A nanobody against a helical repeat protein

The surface this nanobody covers is built from helices of a tetratricopeptide repeat protein from Methanomicrobiales. It mixes charged and polar side chains with patches of aromatic and aliphatic ones.

Target sequence: MQKKIMSISPDAQYFFRLALDAEAGENPQSVLEYFDRAIAMEPAYASAWNEKANFLDQMGELDMALVCYDRALTIDPNAAEAWFNKGLTLKKMGRDEDAVSCINRGIELAIG

Starting nanobody: QVQLVESGGGLVQPGGSLRLSCAASGSDISYSSHGWYRQAPGKQRELVAHINIDGSTSYADSVKGRFTISRDNAKNTVYLQMNSLKPEDTAVYYCNEEVRRPPSGFGGRYPREQSWGQGTQVTVSS

Predicted complex (target, then binder):
Amino acid sequence: MQKKIMSISPDAQYFFRLALDAEAGENPQSVLEYFDRAIAMEPAYASAWNEKANFLDQMGELDMALVCYDRALTIDPNAAEAWFNKGLTLKKMGRDEDAVSCINRGIELAIG
Amino acid sequence: QVQLVESGGGLVQPGGSLRLSCAASGSDISYSSHGWYRQAPGKQRELVAHINIDGSTSYADSVKGRFTISRDNAKNTVYLQMNSLKPEDTAVYYCNEEVRRPPSGFGGRYPREQSWGQGTQVTVSS
Repeated sequence: MQKKIMSISPDAQYFFRLALDAEAGENPQSVLEYFDRAIAMEPAYASAWNEKANFLDQMGELDMALVCYDRALTIDPNAAEAWFNKGLTLKKMGRDEDAVSCINRGIELAIG
Repeated sequence: QVQLVESGGGLVQPGGSLRLSCAASGSDISYSSHGWYRQAPGKQRELVAHINIDGSTSYADSVKGRFTISRDNAKNTVYLQMNSLKPEDTAVYYCNEEVRRPPSGFGGRYPREQSWGQGTQVTVSS
């Protein structure tokens, strides 16, 4: 069987959008539940991992945010936003050398 | 400033069709994502259909196979084609536009800016 590059399923995208909408409601459990549903349906949904990480960082769950950024970057190593955002989280944690490395990688990828 | 104007709502019999339009001004819809939401009396607002920047779409289970979101970038307009309408589709339908802009100072990662239309009433009854 030929290996195919798979697009993100519409159902996973629907739950992803629900997660983003729930942020306006300020209910962190609903946001994470919707991200987790999207990821369960599409484990290779790099954008969902990145946005889940962003939310976890905003909640102060920095270690969990890094885990989610790393999953996004395993799926798409060229995701400039995920590199940059990971660097910002590392900076919050006082890991300055690692933070600069990630931020520079993100900038390099965004410039192309 | 972004302005979204919905039109195309109305009264229709069960099984009928309507096409909603969301005309955007003050933005280029090709750089944004869009959604149609609906709210029936006494109910929470529900995401019905969404279209991403790349054109990929997603739908609520209740409307799959009956509703189609699309857009015409040249007319700067987003559409919702609603077929096989049912009384439970009765609601005010809202168009939403969301754009993500890189912040100069990077707070909140990339802030999202949302714009909403005024809504258009869809009533499905005999």

Numbering runs sequentially along each chain, with no antibody scheme applied. At the start, the binder's framework and CDR2 loop cover the target's helix from Pro10 to Asp21, while CDR3 reaches across to target residues including Glu51, Asp57, Glu81 and Leu88.

All structures and binding effects here come from computation rather than experiment. Each step makes substitutions in the binder and is compared with the reference, the best design up to that point.

Are Gly108 to Gln and Gln114 to Arg beneficial, detrimental or neutral?

Prediction: beneficial, and this becomes the reference. In CDR3, Gln114 only grazed the target, whereas Arg114 forms a salt bridge with target Asp21, despite lying near the positive Arg17. Gln108 brushes target Phe84 and Leu88, and binder His50 gains a hydrogen bond to Arg17. The new charge pair may help, but neither substitution is tested alone.

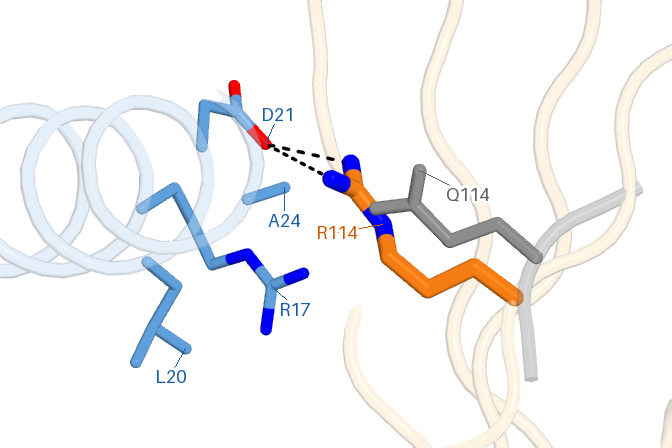
Gln114 to Arg near target Arg17 and Asp21, with the old side chain gray, the new one orange and target residues blue. Each close-up shows one of several predicted models, with close polar atoms joined by dashes; a bond that most other predictions lack is treated as absent in the text.

Is a variant with Ser33 to Val, Thr57 to Pro, Ser58 to Ile and Arg114 to His worth making for tighter binding?

Prediction: no, it probably binds far worse. No reliable pose emerges. In the reference, CDR2's Ser58 nestles against target Pro10, Gln13 and Tyr14, where isoleucine may be too bulky, and histidine is a poor substitute for arginine's charge.

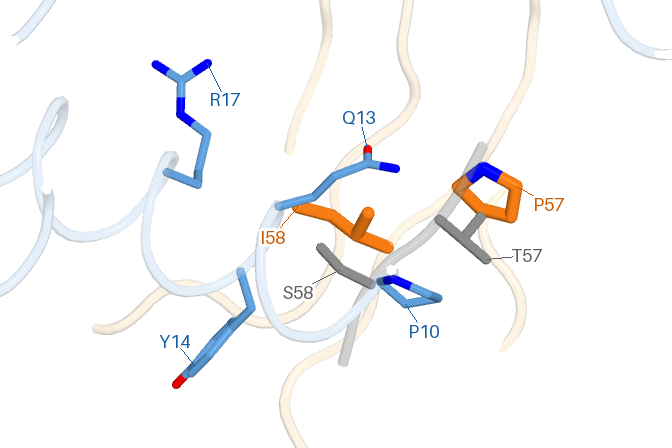
Ser58 to Ile and Thr57 to Pro near target Pro10, Gln13 and Tyr14.

Do Arg100 to Asp and Phe106 to Asp strengthen or weaken the grip?

Prediction: they weaken it. CDR3's Arg100 formed salt bridges with target Glu51 and Glu81, while neither aspartate finds a lasting partner. Binder Tyr110 also slips off Glu81. Negative charge seems ill suited to this acidic patch.

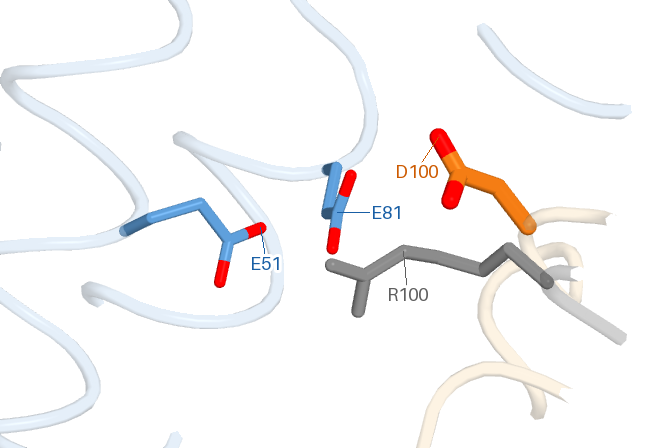
Arg100 to Asp beside target Glu51 and Glu81.

Do His50 to Tyr, Asn52 to Pro, Arg112 to Ala and Arg114 to Thr give a better, worse or equivalent binder?

Prediction: a far worse binder. Tyr50 and Pro52 still touch the target, but the hydrogen bonds to its Arg17 and Gln13 vanish. Removing the arginines also removes their salt bridges to target Glu51 and Asp21. These polar losses probably add up.

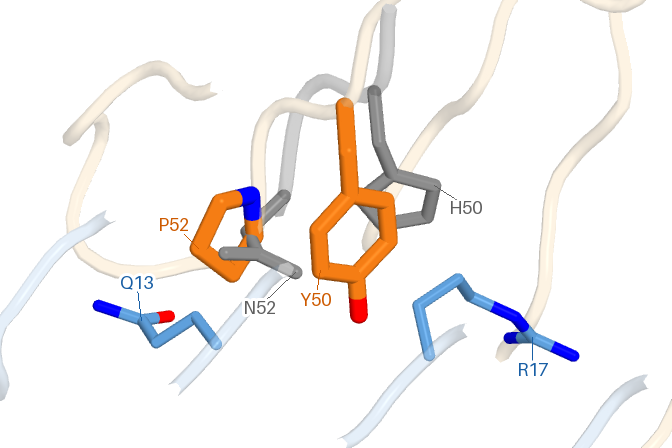
His50 to Tyr and Asn52 to Pro beside target Gln13 and Arg17.

Which label fits Ser32 to Ala, Ile53 to Thr, Arg101 to Ile and Pro111 to Thr: beneficial, detrimental or neutral?

Prediction: beneficial, so all four carry forward. None of these loop positions holds a steady contact with the target before or after. Binder Arg109 gains a hydrogen bond to target Asn85, but the contacts do not reveal how the substitutions help.

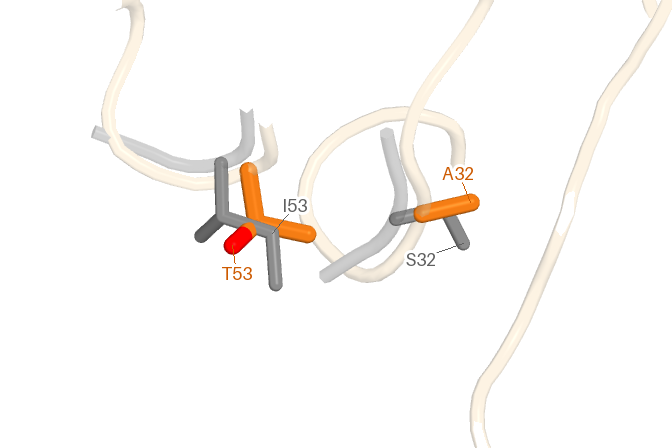
Ser32 to Ala and Ile53 to Thr, with no target residue close enough to draw.

Would Glu98 to Trp, Gly107 to Thr and Arg109 to Asn be worth synthesizing?

Prediction: no, binding looks far worse, and the complex cannot be modelled with confidence. In the reference, Glu98 pairs with target Arg17. Arg109 does much more: it forms a salt bridge with target Asp57, hydrogen bonds to Asn54, Tyr69, Asn85 and Thr89, and lies against Leu88. A short, neutral asparagine is unlikely to span that site.

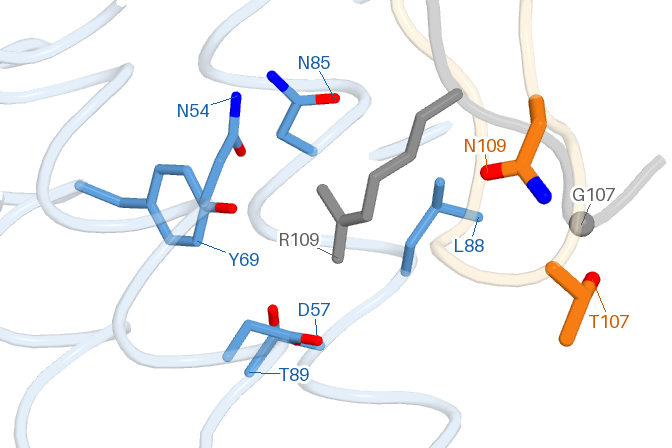
Arg109 to Asn and Gly107 to Thr, overlaid on the reference pose near target Asp57 and Leu88.

What do Gln108 to Gly and Arg114 to Pro do to the grip?

Prediction: they weaken it greatly, leaving no dependable pose. Gln108 made only glancing contact, but Arg114 paired with target Asp21. Proline cannot supply that charge and may also distort the end of CDR3.

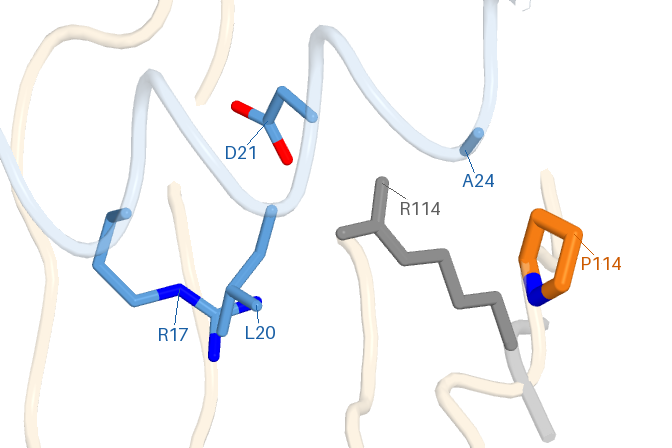
Arg114 to Pro, overlaid on the reference pose near target Arg17 and Asp21.

How does His50 to Tyr with Arg109 to Asn compare: better, worse or equivalent?

Prediction: worse. Tyr50 keeps the hydrogen bond and packing that histidine had with target Arg17. Asn109, however, merely skims target Asn85 and Leu88, giving up the arginine's polar network. That makes position 109 the likelier cause.

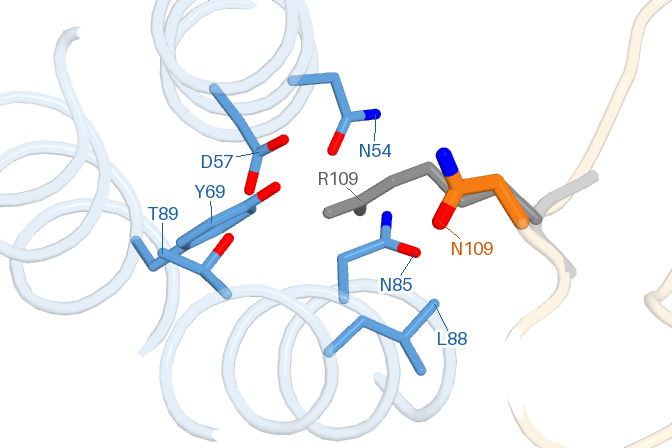
Arg109 to Asn among target Asn54, Asp57, Asn85 and Leu88.

Is the combination of Ser33 to Pro, Ser58 to Thr and Arg114 to Ser beneficial, detrimental or neutral?

Prediction: strongly detrimental. Thr58 keeps the serine's packing and adds a hydrogen bond to the backbone of target Pro10. But Ser114 loses hold of target Asp21, CDR1's Pro33 makes no steady contact, and binder Leu47 and Arg109 lose hydrogen bonds to target Tyr14 and Asn54. The local gain appears outweighed.

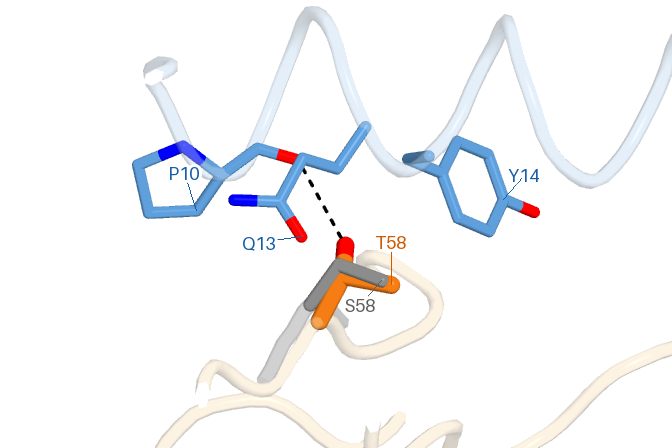
Ser58 to Thr against target Pro10, Gln13 and Tyr14.

If tighter binding is the goal, are Ser33 to Arg and Tyr59 to Ile worth trying?

Prediction: no, the variant probably binds much worse and has no convincing pose. Ser33 only grazed target Arg17, and Tyr59 only grazed target Tyr14, so lost contacts explain little. An arginine at 33 might crowd and repel Arg17.

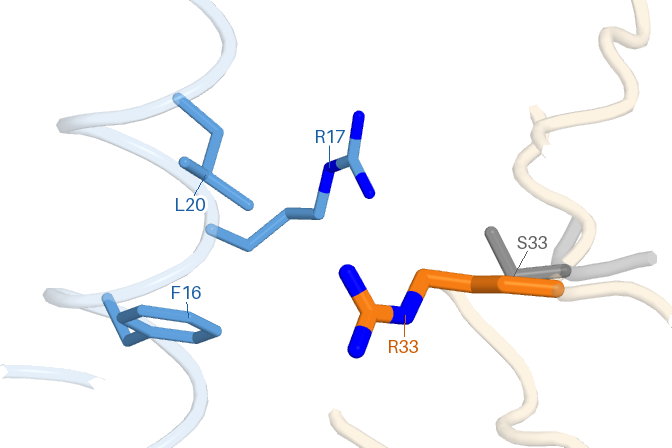
Ser33 to Arg near target Phe16, Arg17 and Leu20.

Do Ser56 to Arg and Arg109 to Phe tighten or loosen the hold?

Prediction: they loosen it greatly. Arg56 rests on target Gln13 without the serine's hydrogen bond. Phe109 packs against target Asp57, Asn85 and Leu88, but its ring offers neither charge nor hydrogen bond donors. Filling this polar site is apparently not enough.

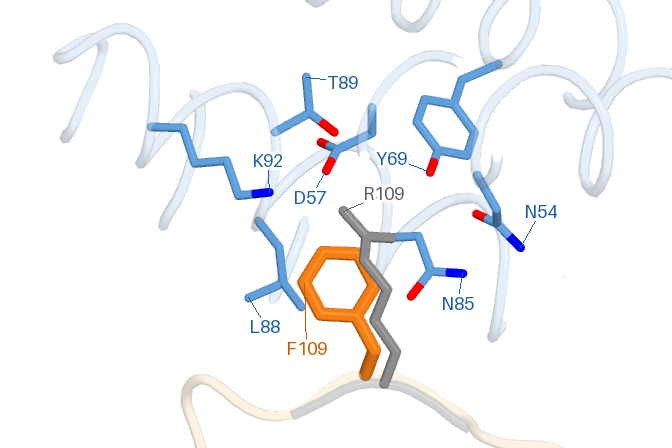
Arg109 to Phe among target Asp57, Asn85 and Leu88.

With Glu98 to Val, Phe106 to Leu and Tyr110 to His, is the binder better, worse or equivalent?

Prediction: better, and it becomes the reference. Leu106 settles on target Phe84, a natural hydrophobic match, where the reference's Phe106 had no steady contact. His110 packs on target Glu81 as tyrosine did. Val98 gives up the salt bridge to target Arg17, and binder Arg114 trades its Asp21 bridge for a hydrogen bond to the backbone of target Leu20. Neither bridge seems essential, though no single substitution can take the credit.

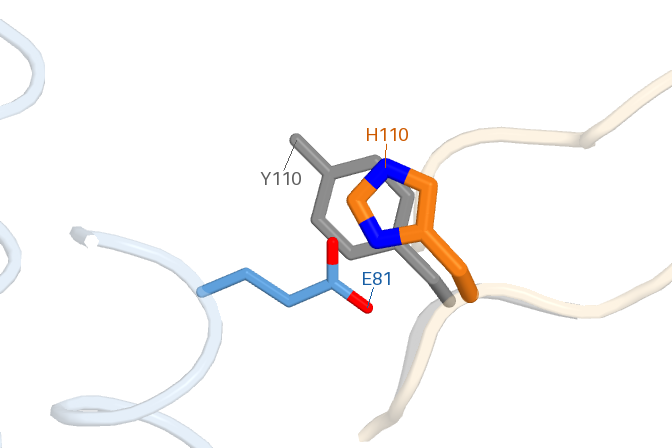
Tyr110 to His beside target Glu81.

Are His50 to Tyr, Asn52 to Ser, Arg109 to Tyr and Arg112 to Leu helpful, harmful or neutral?

Prediction: very harmful, with no trustworthy pose. The changes put at risk CDR2's hydrogen bonds to target Arg17 and Gln13, and remove the charges that paired with target Asp57 and Glu51. The damage could come from either loop.

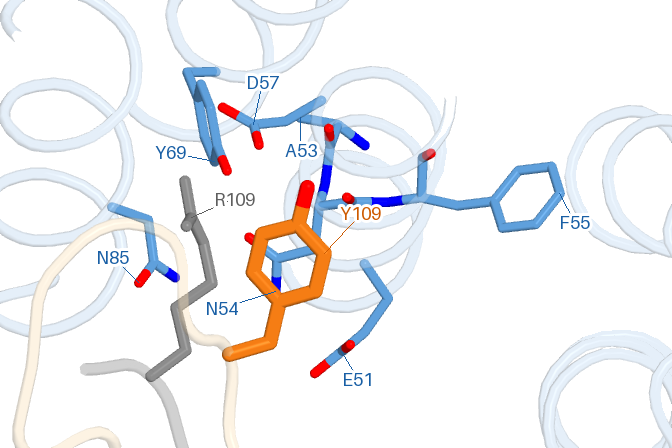
Arg109 to Tyr, overlaid on the reference pose near target Asn54, Asp57 and Tyr69.

Does a variant with Thr53 to Pro, His110 to Tyr and Arg114 to Gln merit synthesis?

Prediction: no, it is expected to bind far worse. Pro53 stays clear of the target, and Tyr110 still packs on target Glu81. Gln114 loses the hydrogen bond to target Leu20, and binder His50 loses its bond to Arg17. This suggests arginine matters at 114 even without a salt bridge, although the proline could also disturb CDR2.

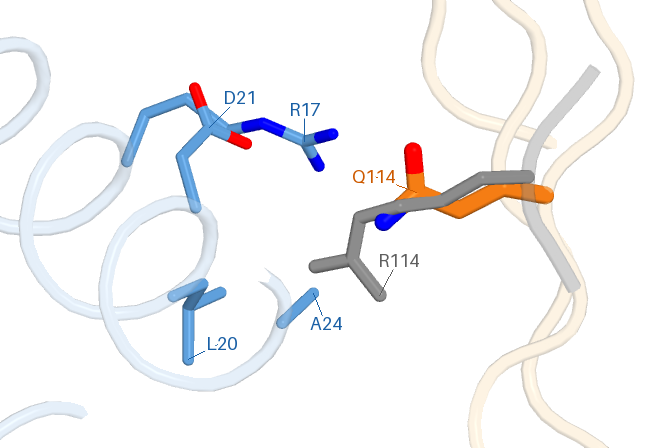
Arg114 to Gln near target Arg17, Leu20 and Ala24.

Is the grip stronger or weaker with His50 to Glu, Asn52 to His, Ser58 to Phe and His110 to Tyr?

Prediction: much weaker, and the binder cannot be placed reliably. Glutamate might look a good partner for target Arg17, but it arrives with larger side chains facing target Pro10, Gln13 and Tyr14. Crowding under CDR2 is one plausible reading.

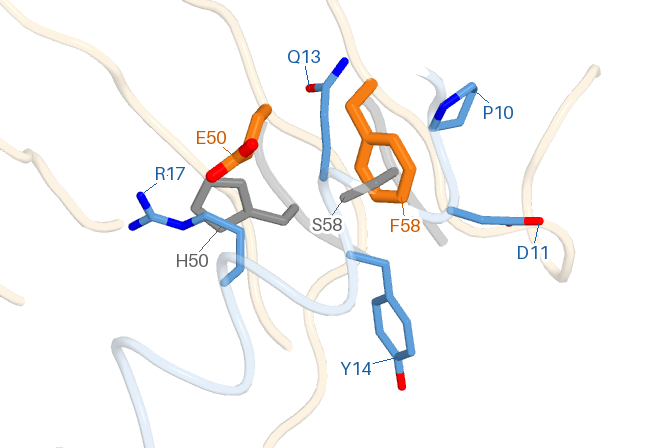
Ser58 to Phe and His50 to Glu near target Gln13, Tyr14 and Arg17.

Do His50 to Trp, Ser56 to Gln, Arg109 to Phe and Arg112 to Lys make the binder better, worse or equivalent?

Prediction: far worse, without a credible pose. Lysine keeps the charge that faced target Glu51, but phenylalanine cannot pair with target Asp57. The larger residues at 50 and 56 may also upset the hydrogen bonds to target Arg17 and Gln13.

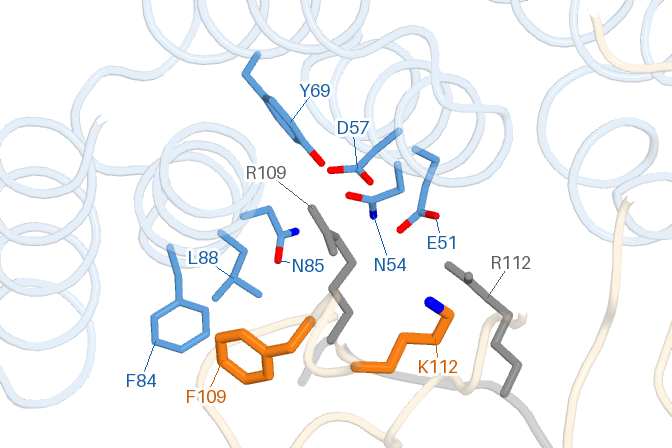
Arg109 to Phe and Arg112 to Lys near target Glu51, Asp57 and Leu88.

How should Ser58 to Asn with Leu106 to Thr be labelled: beneficial, detrimental or neutral?

Prediction: strongly detrimental, and no well-defined complex emerges. Asparagine may fit poorly where serine sat against target Pro10, Gln13 and Tyr14, while threonine offers target Phe84 less hydrophobic surface than leucine. Either could contribute.

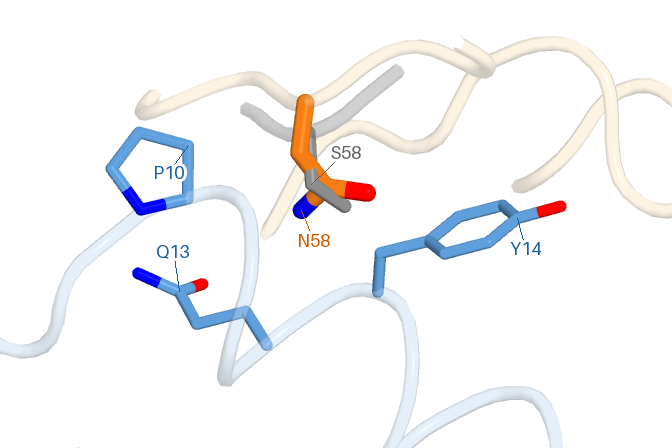
Ser58 to Asn beside target Pro10, Gln13 and Tyr14.

The best design overall comes from the step that introduced Val98, Leu106 and His110. It also carries Ala32, Thr53, Ile101, Gln108, Thr111 and Arg114. It is predicted to bind far better than the start, with a confidently modelled interface.

Final nanobody: QVQLVESGGGLVQPGGSLRLSCAASGSDISYASHGWYRQAPGKQRELVAHINTDGSTSYADSVKGRFTISRDNAKNTVYLQMNSLKPEDTAVYYCNEVVRIPPSGLGQRHTRERSWGQGTQVTVSS

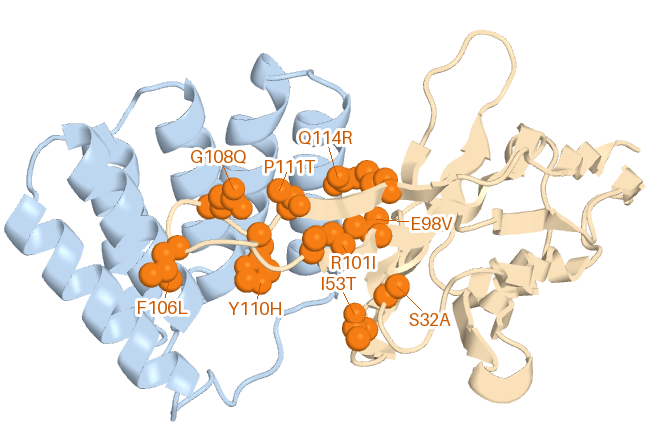
The final complex, with the target pale blue, the binder pale orange and side chains changed from the start as orange spheres.

So what does this target want? In CDR3, the predictions favor long, positive side chains: Arg109 in the polar site around target Asp57, Arg100 and Arg112 facing the acidic patch of Glu51 and Glu81, and Arg114 near target Leu20 and Asp21. Alongside them, binder Leu106 provides a hydrophobic partner for target Phe84.

In CDR2, they favor modest polar residues, with His50 on target Arg17, Asn52 and Ser56 bonding to Gln13, and a small Ser58 against Pro10 and Tyr14. Framework residues Tyr37, Leu47, Ala60 and Lys64, never varied here, hold the same target helix.

The predictions argue against acidic residues facing the target's glutamates, short or aromatic replacements for Arg109, extra bulk on CDR2's contact face, and new prolines in the loops. Since every step combined substitutions, these preferences remain inferences from patterns across the variants.